# Side-chain swaps in a nanobody against the ribonuclease VapC

The starting design is a 123-residue nanobody modelled against a mostly helical surface of the bacterial ribonuclease VapC.

Target sequence: MIVVDTSVVVRLVVGGRDGAEAARLFRQDPEWAGPAILISGVRRVLLGLVRRGSLTVEQAKAMCDDAALALGGRIVTVPSARVIDAALECGLSAEQAEFVVVARELGVPLATGDRAALSAARDVAIWVGTG

Starting nanobody: EVQLLESGGGEVQPGGSLRLSCAASGFTFSLSSMSWYRQAPGKQREWVSTIGVQGSTFYAESVKGRFTISRDNAKNTLYLQMSSLRAEDTAVYYCAKNKGFATFPSEEDVDYWGQGTLVTVKP

Predicted structure:
């Protein structure tokens, strides 16, 4: 089991240049987990791509369903107090910190394509991407 | 070892129909998006259709309404039902396993290619 953030899930379902590493990660560990805010983040990113004309509505809907499949219902709730503490400790947003807290609570890595999360949460964060 | 074995190609009259099959092995078929591509003589290989891991389907404009992609995860088999065939559909048709869940029509997302099966639509 591994916790993934929005960047990793979007790369898996969209593909392209950065998608190969997300696909490799999924083959190695198909039990992806995350907080409920992950699903909202995926919707936000994919809807942004629709509005810019990079995706059709049908593609974005299918990709949201693919993201849900990858998570397999492994949605984890964490206490707000721990999210606030982690955000202040790491210098992260509450959203970023929630992923860090989920990974810490489960005792597993956080896969991220976000360099801020990688730098700030070195105890759990692992890089998924090119470079 | 990943294997993709196409079949069902042949000669057909204009307006006719063919059903292509691709038998897949060596990977978790249900967790890969799958595509059909084609290459006409002297032309670049082009994307035809993709089916996602949850069965969503996408088609090139040139084949919409005439071709239907499907998958049978129990048989590890990808299909392409081709109808209303035209001379310009003459090509070698390739089964493709994509990397992960990618549904965009890009060859850089293809992990493995089949050997191809020839479809000839008579003039």
């Amino acid at each position: 089991m591994i916790v993934v953030d929005t960047s990793v899930v979007v790369r898996l379902v969209v593909g392209g240049r950065d998608g190969a590493e997300a696909a490799r990660l999924f083959r190695q560990d198909p039990e992806w987990a995350g907080p409920a805010i992950l699903i909202s983040g995926v919707r936000r990113v994919l809807l942004g791509l629709v509005r810019r004309g990079s995706l059709t509505v049908e593609q974005a809907k299918a990709m949201c369903d693919d993201a849900a499949l990858a998570l397999g219902g492994r949605i984890v709730t964490v206490p707000s107090a721990r999210v606030i503490d982690a955000a202040l400790e790491c210098g992260l947003s509450a959203e970023q910190a929630e992923f860090v807290v989920v990974a810490r609570e489960l005792g597993v890595p956080l896969a991220t394509g976000d360099r801020a999360a990688l730098s700030a949460a070195r105890d759990v964060a692992i890089w998924v991407g090119t470079g | 070892e990943v294997q993709l074995l196409e079949s069902g190609g042949g000669e057909v009259q204009p307006g006719g129909s063919l059903r292509l099959s691709c038998a897949a092995s060596g990977f978790t078929f249900s967790l890969s998006s799958m595509s059909w591509y084609r290459q006409a003589p002297g032309k670049q290989r082009e994307w035809v259709s993709t089916i996602g891991v949850q069965g969503s389907t996408f088609y090139a404009e040139s084949v919409k309404g005439r071709f239907t992609i499907s998958r049978d995860n129990a048989k590890n088999t990808l299909y392409l039902q081709m109808s209303s065939l035209r001379a310009e559909d003459t090509a070698v048709y390739y089964c493709a396993k994509n990397k992960g869940f990618a549904t965009f029509p890009s060859e850089e997302d293809v992990d493995y290619w089949g050997q191809g099966t020839l479809v000839t639509v008579k003039p």

Numbering is sequential along each chain, not by an antibody scheme. In the binder's CDR3 loop, F101 lies among target L12, V13, F26, D66, L69 and A70, with F104 on a neighbouring patch. Binder D111 forms a salt bridge with target R27, which also lies near the like-charged binder K97. From CDR2, V53, Q54 and F58 meet the target between E58 and L69.

All structures and binding outcomes here are computed, and none is measured. Each mutant is built on and compared with the working design, the best obtained so far.

## D109N

Binder D109, in CDR3, hydrogen-bonds to the backbone of target G16. Provided D109N is present, the binder's hold is predicted to stay about the same. Asparagine keeps that bond and adds one to the backbone of target V14, while other contacts come and go. The charge therefore seems dispensable, but the swap is not kept.

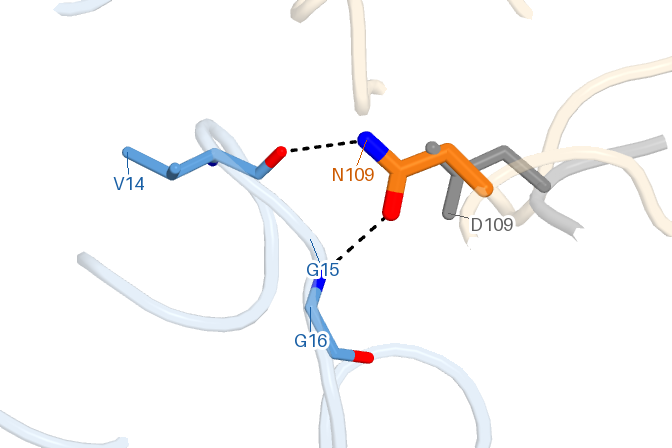
D109N beside target V14, G15 and G16, with the old side chain gray, the new one orange and target residues blue. Here and below, any dashes link polar atoms that lie close in one sampled model; the description keeps to bonds found in a majority of the models.

## F58H

Binder F58 rests against target E58 and Q59. Against VapC, F58H makes for a far worse predicted binder and is set aside. No reliable pose emerges, but the smaller, more polar histidine may cover the aliphatic stems of these side chains less well.

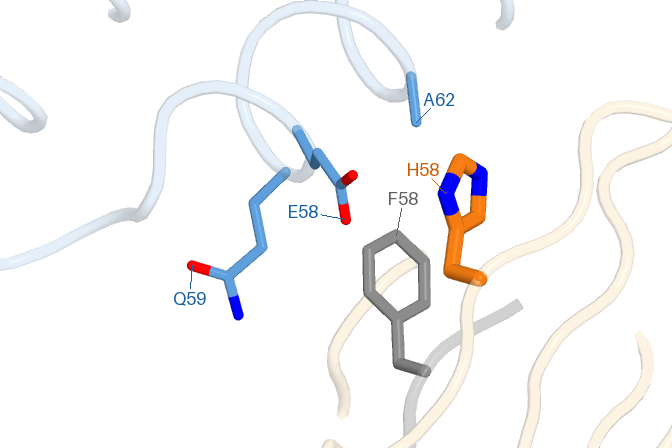
F58H with target E58, Q59 and A62.

## T103A

Binder T103, in CDR3, only grazes target V13, M63 and D66. The verdict on T103A is poorer predicted binding, so threonine stays. The mutant cannot be placed with confidence; possibly alanine leaves an already loosely filled space emptier.

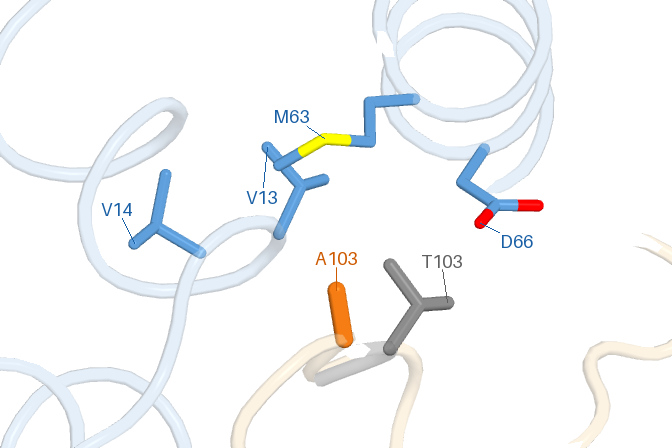
T103A near target V13, V14, M63 and D66.

## Q54R

Binder Q54 hydrogen-bonds to the backbone of target D65 and leans on L69. Q54R is expected to weaken binding greatly and is not adopted. There is no dependable pose to explain the loss, and charge alone would suggest a favorable pairing with the nearby target aspartates.

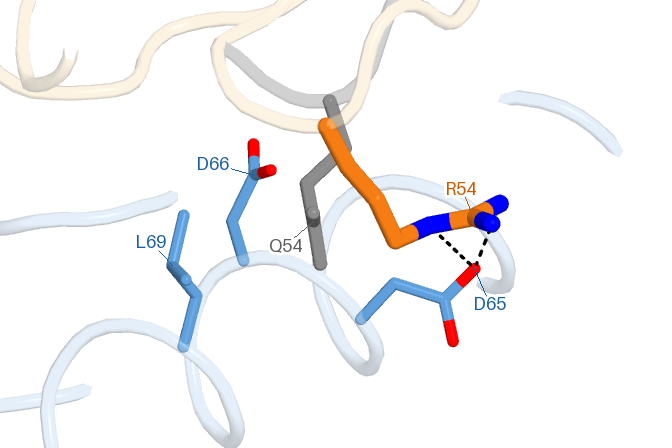
Q54R beside target D65, D66 and L69.

## F58L

F58L puts a branched aliphatic group in place of the binder ring lying over target E58 and Q59. Computationally, this mutant binds far less favorably than the working design, which keeps F58. Its placement is uncertain, but together with histidine it suggests that neither hydrophobicity nor a ring alone suffices.

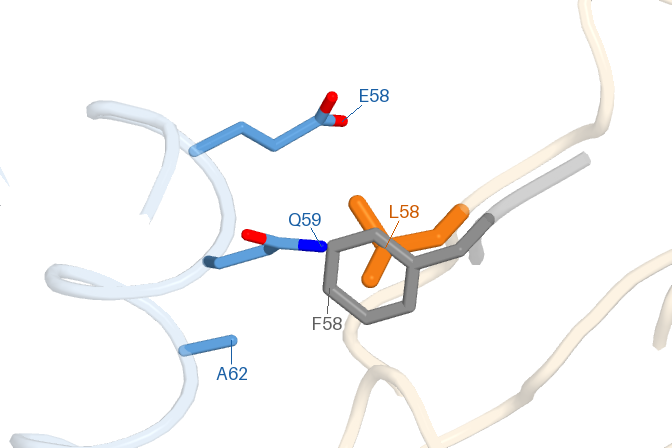
F58L with target E58, Q59 and A62.

## L31I

Binder L31, in CDR1, makes glancing contact with target F26. L31I is judged probably a far worse binder and is dropped. So light a contact does not explain so large a loss, and the mutant has no trustworthy pose. Branching closer to the backbone might disturb the loop.

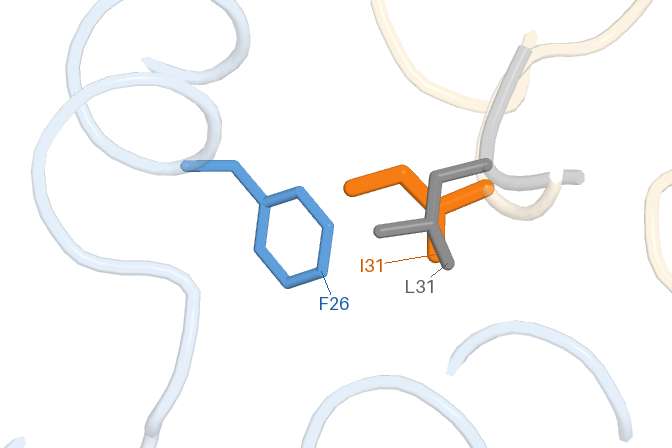
L31I next to target F26.

## Q54N+K99I

Binder Q54 touches target L69 and the backbone of D65, while K99, in CDR3, lies against target A20. With Q54N+K99I present, the binder's hold is predicted to loosen, and neither swap is kept. The complex is too uncertain to inspect. Asparagine may be too short for the backbone bond, but the two effects cannot be separated.

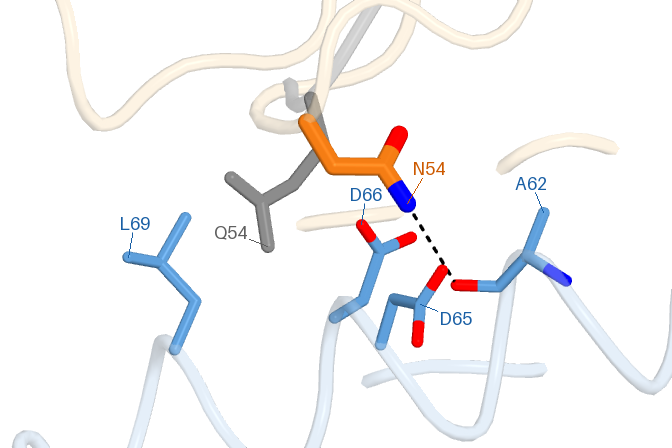
Q54N near target A62, D65, D66 and L69.

## V53N+F101N

Binder V53 touches target L69, and F101 fills the largely nonpolar patch around target L12, V13, F26 and L69. V53N+F101N makes for a far worse binder in the prediction and is discarded. No convincing pose remains. Small amides plausibly suit this hydrophobic surface poorly, although neither swap can be blamed individually.

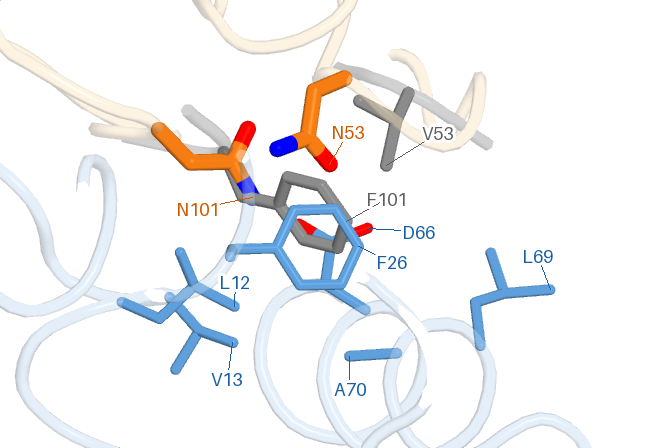
V53N+F101N among target L12, V13, F26, D66, L69 and A70.

## F104L

Binder F104 contacts target V14, L55, Q59 and M63. The result for F104L is improved predicted binding, and this mutant becomes the working design. Leucine retains target L55, Q59 and M63 but gives up V14. The contacts alone do not explain the gain; a smaller hydrophobic group may settle more easily here.

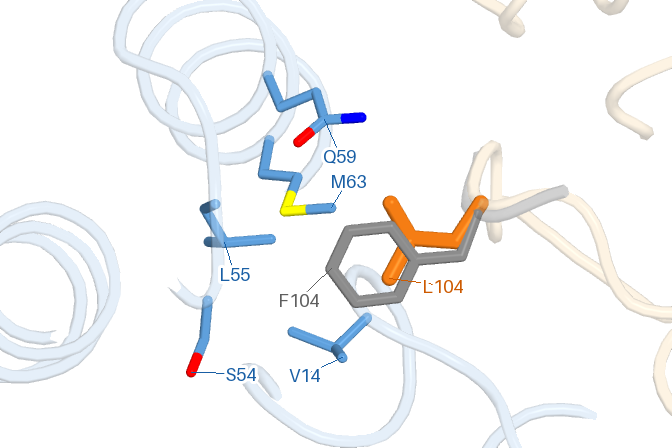
F104L with target V14, L55, Q59 and M63.

## Q54L+D109S

In the new working design, binder Q54 still bonds to the backbone of target D65 and touches L69, while binder D109 meets target G15 and bonds to the backbone of G16. Q54L+D109S is expected to weaken binding sharply and is not retained. Its pose is unresolved. Leucine's side chain cannot hydrogen-bond and serine has less reach, so either backbone anchor could be lost.

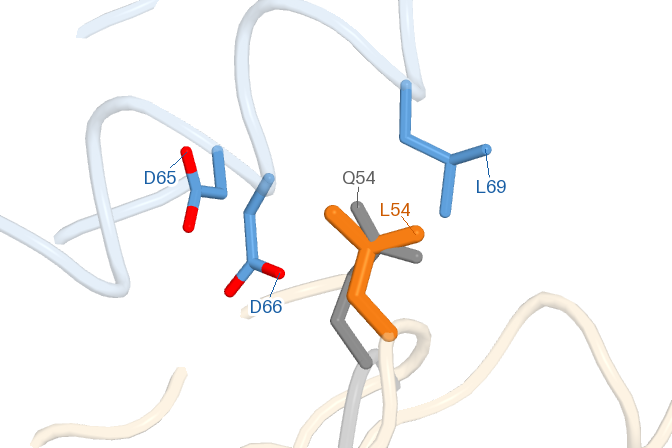
Q54L beside target D65, D66 and L69.

## Q54R+K99N

Binder Q54 engages target D65 and L69 as before, and binder K99 now makes a backbone hydrogen bond to target R27. Computationally, Q54R+K99N binds more favorably than the working design, and both swaps are carried forward.

Arginine keeps the bond to the target D65 backbone and stretches along D65, D66 and L69, while binder N99 rests on target A20. Since Q54R fares badly on the starting design, its effect apparently depends on F104L, K99N or both. Removing a positive charge near target R27 may help, but this mutant cannot apportion the credit.

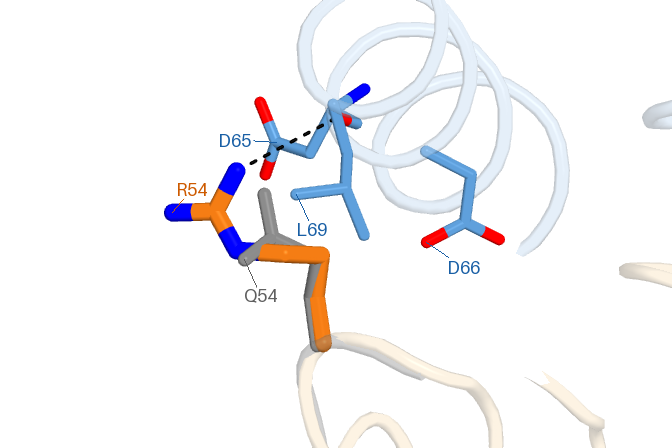
Q54R against target D65, D66 and L69.

## L104R

Binder L104 now sits against target L55 and M63. L104R is rated probably a far worse binder, so leucine remains. No firm pose is available, but forcing a long, charged side chain against these nonpolar residues is a likely cost.

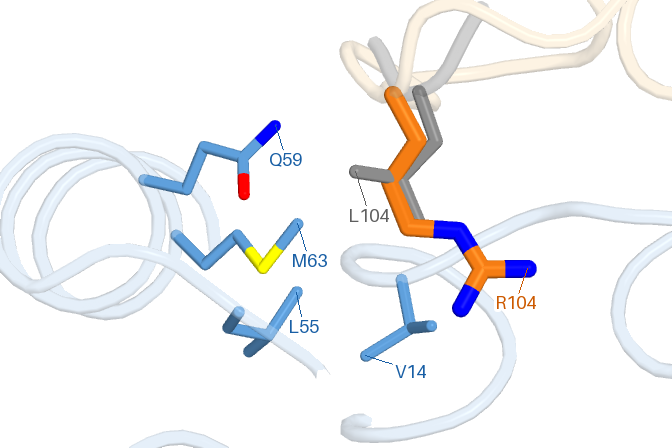
L104R near target V14, L55, Q59 and M63.

## T103I

Binder T103 only brushes target V13 and M63 in the working design. Provided T103I is present, the modelled hold tightens, and the swap is kept. Isoleucine settles against target M63, and binder F58 gains contact with target A62. Read alongside the loss with alanine, this suggests a space that rewards more nonpolar bulk.

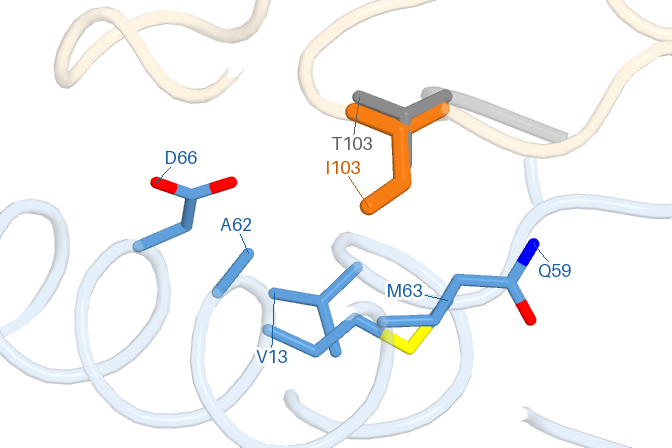
T103I among target V13, Q59, A62, M63 and D66.

## R54Q

Binder R54 lies along target D65, D66 and L69, and R54Q restores the starting residue. The swap makes for an essentially unchanged predicted binder, so arginine stays. Glutamine hydrogen-bonds to target D66 and the D65 backbone and still touches L69, while binder F58 loses target A62. Arginine thus seems unnecessary in this background, which points to K99N as the likelier source of the earlier joint gain.

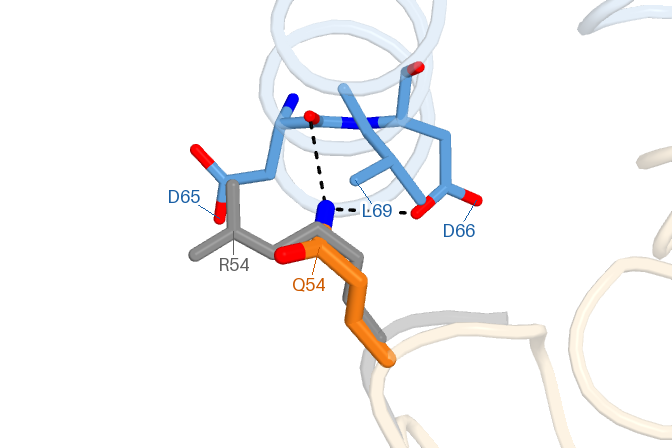
R54Q beside target D65, D66 and L69.

## R54E

R54E reverses the charge of the binder side chain that covers target D65, D66 and L69. The outcome is poorer predicted binding, and the swap is rejected. Glutamate still reaches target D65 and L69 but not D66, and binder N99 loses target A20. Repulsion from the two aspartates is a reasonable explanation, since the similarly sized, neutral glutamine is tolerated.

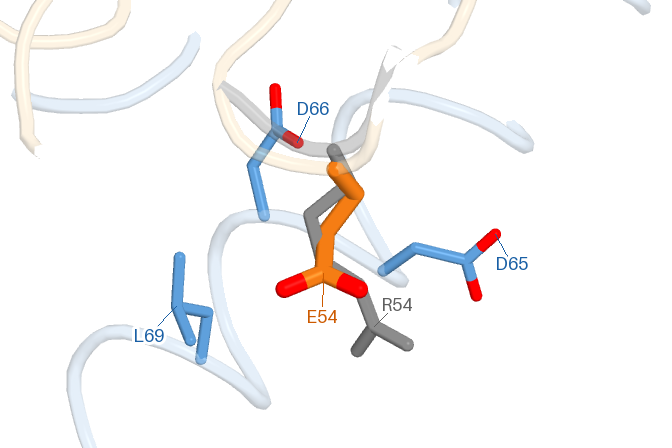
R54E with target D65, D66 and L69.

## Q54R+K99N+T103I+F104L

The best design overall carries these four swaps. It is predicted to bind far better than the start, and its interface is modelled with confidence.

Final nanobody: EVQLLESGGGEVQPGGSLRLSCAASGFTFSLSSMSWYRQAPGKQREWVSTIGVRGSTFYAESVKGRFTISRDNAKNTLYLQMSSLRAEDTAVYYCAKNNGFAILPSEEDVDYWGQGTLVTVKP

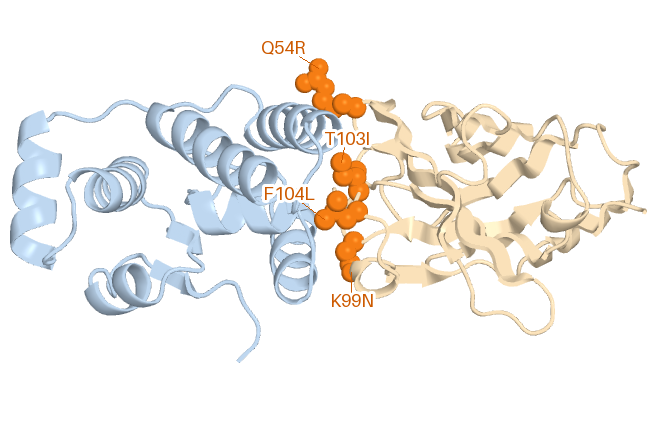
The final complex, with the target pale blue, the binder pale orange and side chains that differ from the start shown as orange spheres.

The predictions favor a closely fitted hydrophobic core. Binder F101 occupies the patch around target L12, V13 and F26, with binder V53 alongside on target L69, although these two positions are tested only together. Near target M63, the preferred binder residues are isoleucine at 103 and leucine at 104. Binder F58, over target E58, Q59 and A62, and binder L31, against target F26, are best left alone, since even conservative swaps carry large predicted losses.

Around this core, the predictions favor polar side chains on the binder: arginine or glutamine at 54 beside the target aspartates, probably asparagine at 99, and aspartate or asparagine at 109 to bond with the target G16 backbone. Arginine at 54 is supported only in the company of N99 and L104. The binder changes they disfavor are a negative charge at 54, arginine at 104, a smaller side chain at 103, and polar replacements at 53 and 101 together.